The starting design is a 64-residue minibinder that lays a sheet of β-strands against its target, the LtfC/p132/Gp6 beta-sandwich domain-containing protein from Mycolicibacter. Every structure here is computed, and every statement about binding comes from a prediction rather than a measurement.

Target: MAIIYIVPRPAGARDDEDDKTRYVVSLTRNADCMFTIRAIDPDTSQPADWNCDVWVYVGLPGGKEQKVVATVTGSDAVVRIESEVGNQVKEGAAWQAVRSLPGSPLSLETPLMVGSFERADGGVPRV

Starting binder: EAVLEQADDDTYVLRDGNILVIADKESQTVFVFDKEDGSQETVPVSDLKGNYFRYKGKIFRLKL

The predicted pose of the binder on its target:
């Protein structure tokens, strides 16, 4: 299972250094895809608790997207993309991770990162 | 030249001043964060030459 490390930036601090080629997740046809987004505290070099919701928007054909809510356990936001969704994803399609910071009167959704998918469906044709 | 040290079964970690490096064997990736400017980058291990990784003019040796 792939682990993607991030030091979450303060709200509104995200710059244009996001590059889909940096955060590539492999998809295999008819298999569920799982990856973990792990938060790091840069001062301690240790995993840091998210203490918020995390989700991913998966790019689909036709300008569509699918929201996938991560299961957050401490520093780990585990993203599971069901095969029914993953089968629709094209080579190089984008995904975007977002966190929802608790706030008043409303939560604050801030971007974490942007990545892409690669298809690892290949292999030997069946005979 | 800085050498990463194993933190657990699958991870190697180094802090060199403001630069944090995490190598993950399961993911086959190297994560780099610079505290000074907040930049961060993930590089596949397959893109490295030998056991060395260069970042912002510094050389890091991966001991995996």
């Amino acid at each position: 299972m792939a682990i993607i490390y991030i030091v979450p930036r303060p709200a509104g601090a995200r710059d244009d250094e996001d590059d889909k080629t940096r955060y590539v997740v492999s998809l295999t046809r008819n298999a569920d895809c799982m990856f973990t987004i792990r938060a790091i505290d840069p001062d301690t070099s240790q995993p840091a608790d998210w203490n918020c919701d995390v989700w991913v928007y998966v790019g689909l054909p036709g300008g569509k997207e699918q929201k996938v809510v991560a299961t957050v356990t401490g520093s780990d936001a585990v993203v599971r993309i069901e095969s029914e969704v993953g089968n629709q994803v094209k080579e190089g399609a984008a995904w975007q991770a977002v966190r929802s910071l608790p706030g008043s009167p409303l939560s604050l959704e801030t971007p974490l990162m942007v990545g892409s998918f690669e298809r690892a469906d290949g292999g030997v044709p069946r005979v | 030249e800085a050498v990463l040290e194993q933190a657990d079964d699958d991870t190697y970690v180094l802090r060199d001043g403001n630069i944090l490096v995490i190598a993950d064997k399961e993911s086959q990736t190297v994560f780099v964060f610079d505290k000074e400017d907040g930049s961060q980058e993930t590089v596949p291990v397959s893109d490295l030459k030998g056991n060395y990784f260069r970042y912002k003019g510094k050389i890091f040796r991966l001991k995996l």

The binder's I22, F31 and F33 cover a greasy patch formed by target Y5, I6, V7, I40 and P42. Around it, binder D24 hydrogen-bonds to target Y5, binder Q40 to the backbone of target V7, and binder R15 and K35 reach the loop holding target D43. From here on, residues belong to the binder unless marked as the target's. Each mutant is built on, and compared with, the parent sequence, meaning the best design so far.

The first mutant combines S39Y and V43I in strand 5, and predicted affinity increases. S39 only grazes target R9, and neither new side chain makes a lasting contact, so the interface doesn't explain the gain. Both substitutions enter the parent sequence.

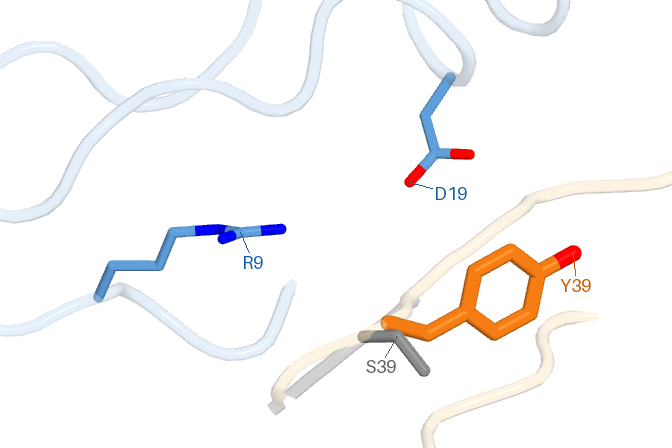
S39Y near target R9 and D19, with the old side chain gray, the new one orange and target residues blue. Dashes in these pictures mark polar contacts in a single prediction; the text counts only contacts that most of the models share.

L20E with E26D is expected to reduce affinity sharply, and the mutant has no reliable pose. In the parent, L20 in strand 3 rests on target S45, while loop residue E26 brushes target I3. A charge may be a poor replacement for leucine's packing, but the effects can't be separated.

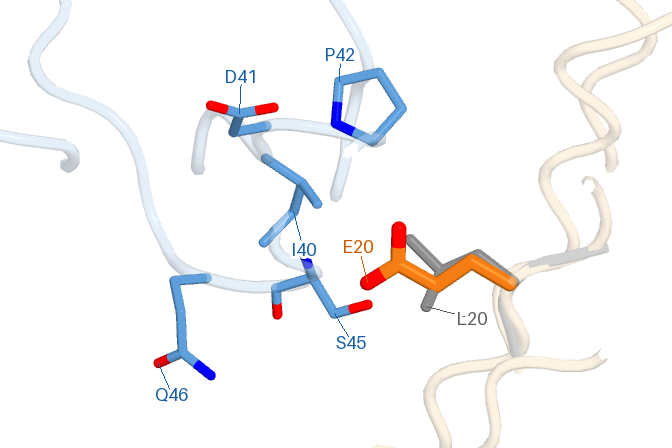
L20E, laid onto the parent's pose, beside target P42, S45 and Q46.

With Q40I and T42M in strand 5, computed binding goes far down. Q40 ordinarily packs against target I6 and hydrogen-bonds to the target V7 backbone, and T42 lies on target Y23. Isoleucine's side chain cannot make that bond, though the mutant's placement is too uncertain to show what happens instead.

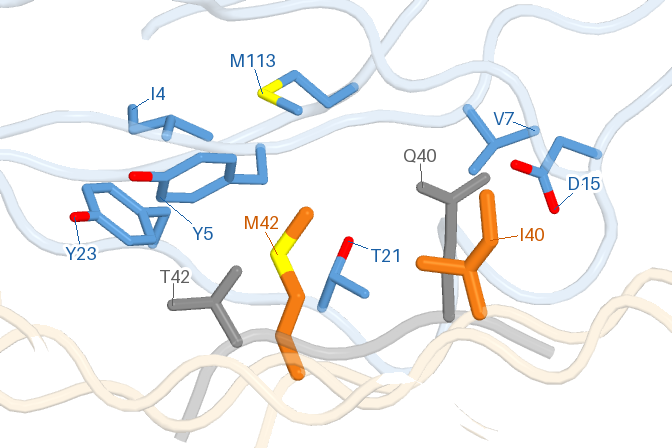
Q40I and T42M near target Y5, V7 and Y23.

Q40L alone is predicted to be very harmful, again leaving no trustworthy pose. Leucine is close to glutamine in size but has no amide, which suggests that this position needs a polar tip for the target's backbone.

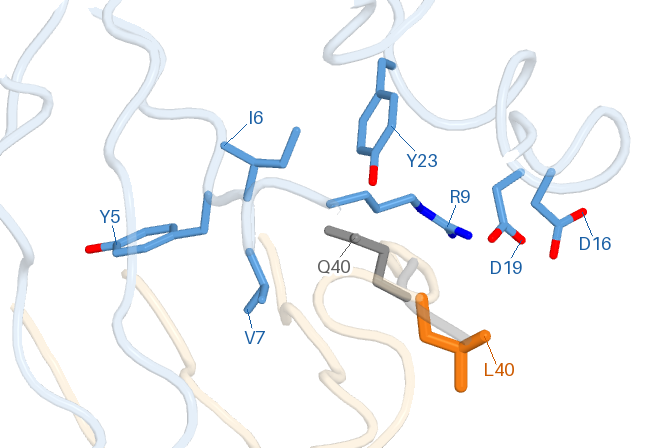
Q40L, laid onto the parent's pose, near target I6 and V7.

Predicted affinity decreases for F31A plus E41A, and the binder's position becomes uncertain. The F31 ring in strand 4 spans target Y5, I6 and V7, whereas E41 has no stable partner. Losing the ring is the likelier cause, since alanine covers so little surface.

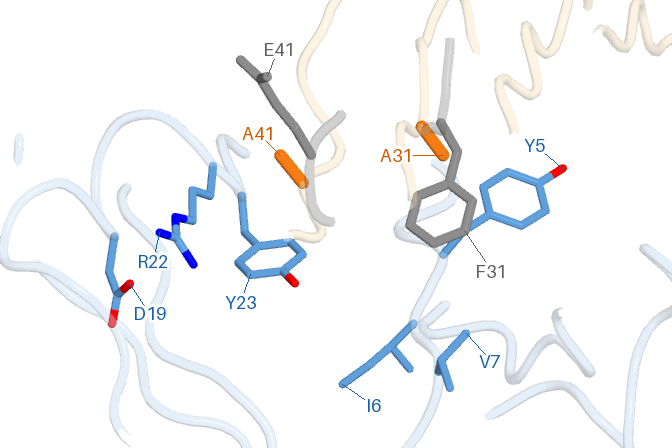
F31A and E41A near target Y5, I6, V7 and R22.

Pairing F33L with E41W is predicted to be harmful. It removes the strand 4 ring that sits on target V7 and P42 and adds bulk at a position with no steady contact. Without a dependable pose, either could be responsible.

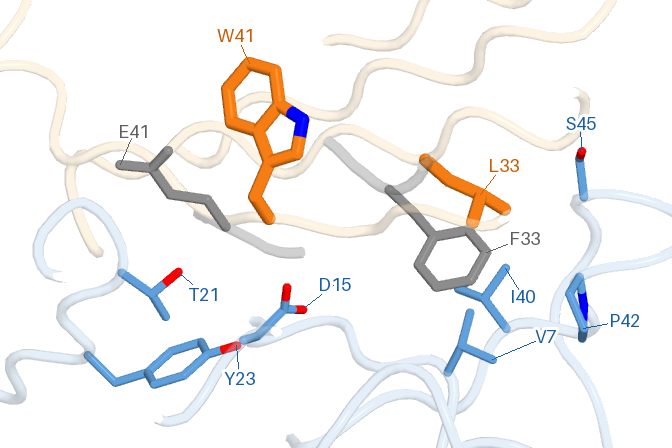
F33L and E41W near target V7, Y23 and P42.

Q6R, in strand 1, is expected to enhance affinity. The glutamine has no regular partner, but the longer arginine donates a hydrogen bond to the backbone of target S45. E5 also bonds to that serine and T29 settles on target Y23, although R15 stops packing on target D43. The new anchor at the edge plausibly accounts for the gain, and R6 is kept.

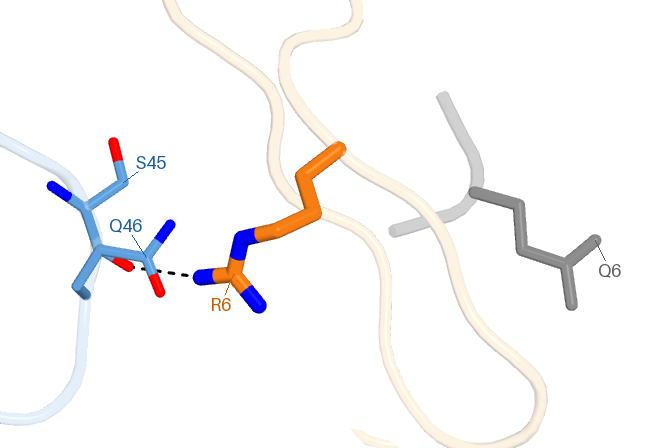
Q6R beside target S45 and Q46, with the old binder laid onto the new pose.

F31I and Y39Q together send computed binding steeply down, with no convincing pose. They replace the ring over target Y5, I6 and V7 and a tyrosine that, in the current parent, leans on target K20. Branched isoleucine may be unable to mimic a flat ring, but either loss could matter.

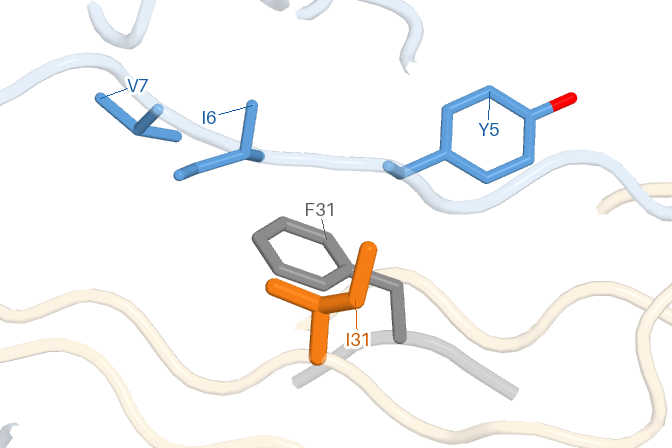
F31I beside target Y5, I6 and V7.

F33L returns, now with E41R, and predicted affinity decreases greatly. Leucine still packs on target V7 and P42. R41 gains a salt bridge with target E17 but sits close to the like-charged target R22, while E5 and R6 let go of target S45 and Y39 leaves target K20. A new salt bridge evidently doesn't guarantee a better interface.

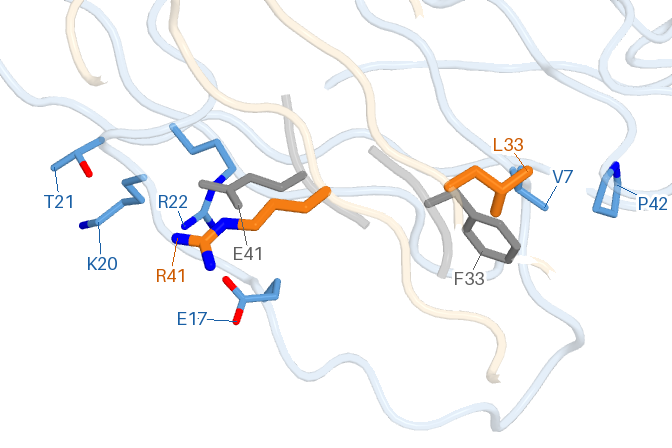
F33L and E41R with target V7, P42, E17 and R22.

T29V with F53V is predicted to be very helpful. In strand 4, threonine on target Y23 gives way to valine on target Y5, and L20 picks up target P42, while I22 trades target Y5 for target S45. Swapping a hydroxyl for a methyl should suit this greasy patch. Position 53 has no steady target contact before or after, but it could act through the fold, so the credit stays with the pair. Both are carried forward.

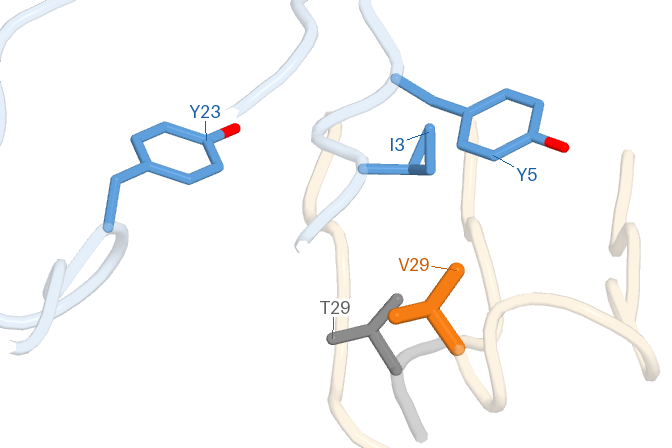
T29V among target I3, Y5 and Y23.

D24W, in strand 3, is expected to reduce affinity greatly. Here aspartate packs against target Y5, hydrogen-bonds to it and forms a salt bridge with target R38. Tryptophan packs on target Y5 and I40 but gives up those polar links, and strand 1 loses target S45. Extra hydrophobic surface seems a poor trade.

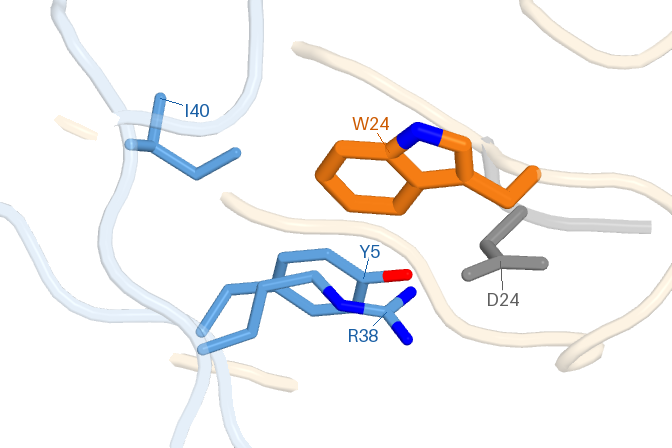
D24W with target Y5, R38 and I40.

Computed binding goes far down for L20S and T42W. Serine hydrogen-bonds to target S45 but abandons leucine's packing there and on target P42. Tryptophan spreads over target I4, Y5 and Y23 and bonds to the target I3 backbone, in place of threonine's bond to the target Y5 backbone. Strand 1 again releases target S45, perhaps because the sheet is nudged out of place.

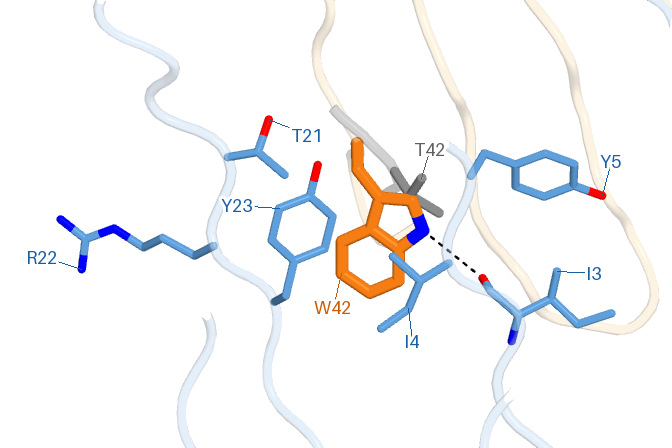
T42W near target I3, I4, Y5 and Y23.

Shrinking two strand 3 residues with L20V and I22A is predicted to be strongly harmful. Valine scarcely reaches target P42 and S45, and alanine loses isoleucine's hold on target I40 and S45. Both remain hydrophobic, so the problem is probably unfilled space.

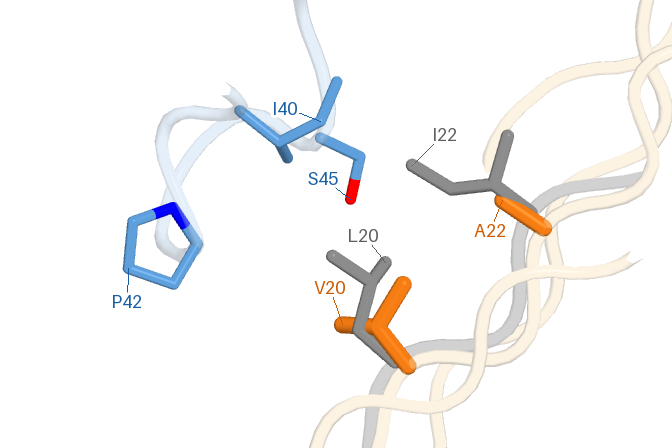
L20V and I22A facing target I40, P42 and S45.

Predicted affinity decreases sharply with Q40W. The indole packs on target I6, T21 and M113, but glutamine's hydrogen bond to the target V7 backbone disappears, as does the main-chain bond to target Y23. As with leucine, packing apparently cannot replace the amide.

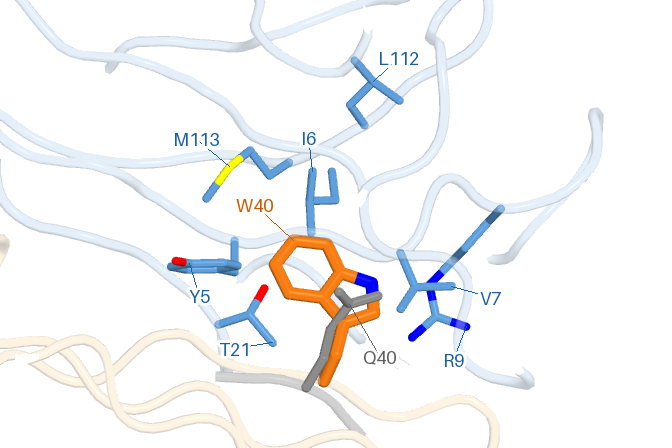
Q40W with target I6, V7, T21 and M113.

D24E adds a single methylene, and computed binding goes far down. Glutamate keeps the hydrogen bond to target Y5 and the salt bridge with target R38, yet it no longer packs on the tyrosine, and E5 and R6 lose target S45. Together with D24W, this suggests that the site needs a short side chain to seat the sheet.

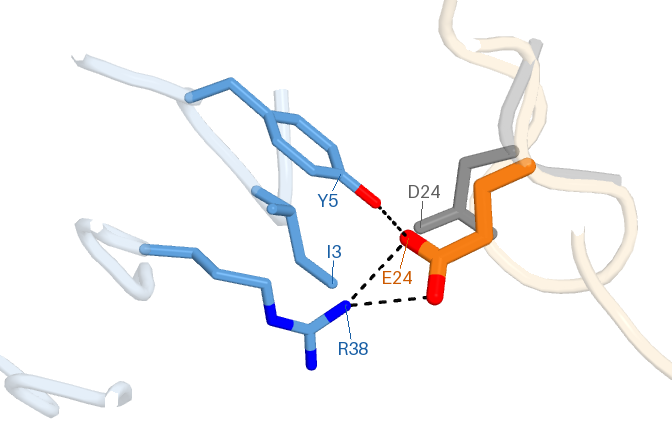
D24E beside target Y5 and R38.

F31Y with F33H is expected to reduce affinity by a wide margin. Tyrosine stays on target Y5 and I6 but swaps packing on target V7 for a bond to its backbone. Histidine keeps target V7 and loses target P42, and the packing of L20 and I22 thins. More polar rings seem ill suited to this patch.

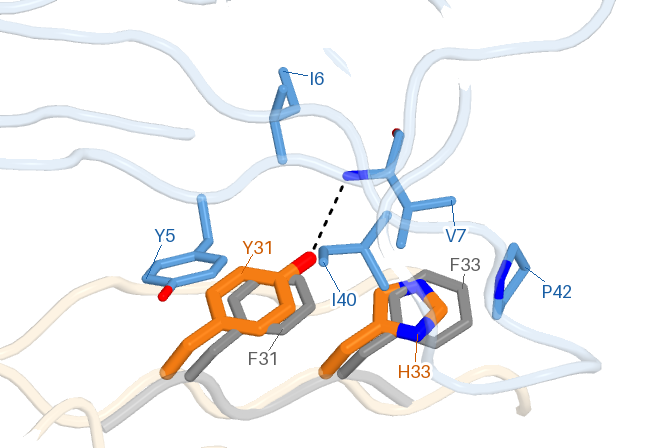
F31Y and F33H over target Y5, I6, V7 and P42.

For L20Q and I22L, predicted affinity decreases. Glutamine exchanges packing on target P42 and S45 for a hydrogen bond to the serine, and leucine shifts from target I40 and S45 to target Y5. R15 also loses the target P42 backbone, so a looser grip on this loop may be the cause.

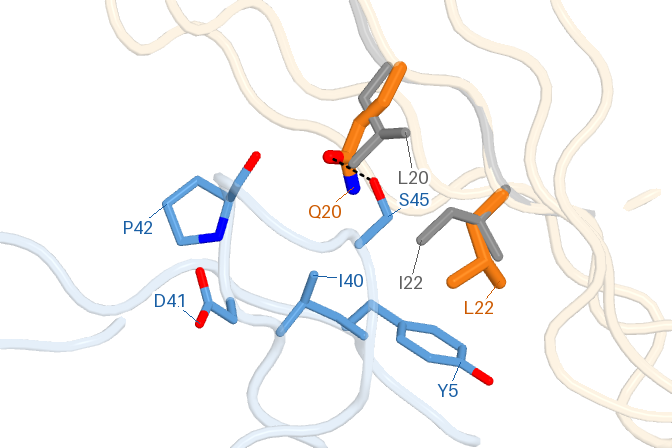
L20Q and I22L near target Y5, I40, P42 and S45.

V29A is predicted to be harmful. Alanine loses valine's packing on target Y5 and only skims target Y23. The pose shifts and strand 1 detaches from target S45, suggesting that valine's bulk helps hold the binder in position.

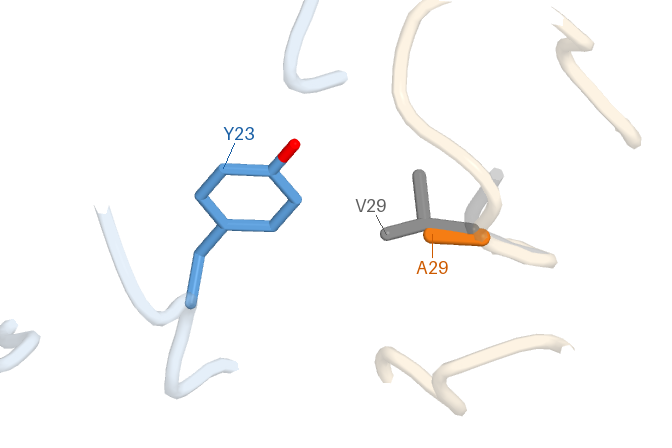
V29A near target Y23, with the old binder laid onto the new pose.

With R6Q and Q40H, computed binding goes down heavily. Q6 bonds to target Q46 rather than target S45, and histidine retains packing on target I6 but loses target V7 and Y23. Each substitution removes hydrogen bonds of the parent, so both may contribute.

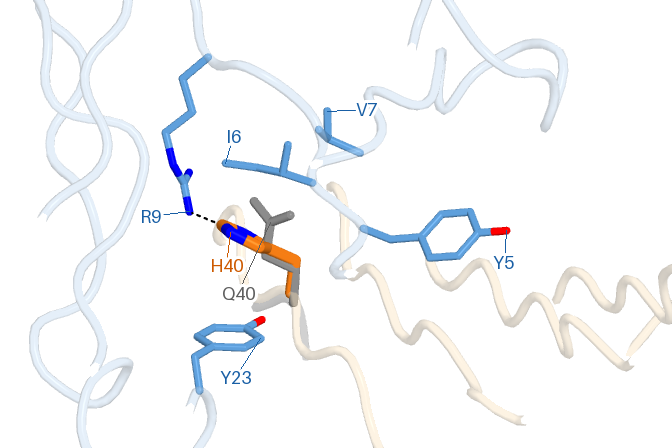
Q40H near target I6, V7 and Y23.

The best design overall carries Q6R, T29V, S39Y, V43I and F53V. Its modelled interface is confident, and its predicted affinity is far above that of the start.

Final binder: EAVLERADDDTYVLRDGNILVIADKESQVVFVFDKEDGYQETIPVSDLKGNYVRYKGKIFRLKL

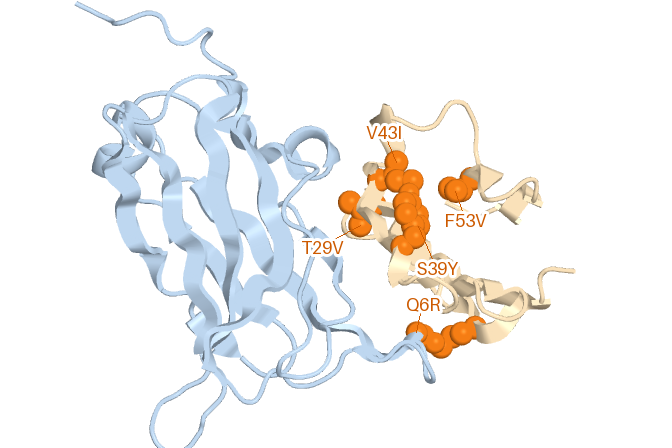
The final complex, with the target pale blue, the binder pale orange and side chains that differ from the start as orange spheres.

The predictions favor a well-filled hydrophobic center: phenylalanines at binder positions 31 and 33 over target Y5, I6, V7 and P42, valine at 29 against target Y5, and leucine at 20 and isoleucine at 22 along target I40, P42 and S45. The evidence for 20, 22, 31 and 33 comes from paired substitutions, so it is less certain position by position.

Around that center, they favor polar side chains of just the right reach: aspartate at 24 for target Y5 and R38, glutamine at 40 for the target V7 backbone, and arginine at 6 for target S45. E5, R15, K35 and T42 add further polar links. The changes to avoid are shrinking the central residues or making them more polar, lengthening D24, and trading Q40's amide for hydrophobic bulk. A new local contact is rarely predicted to pay when the hold on target S45 slips.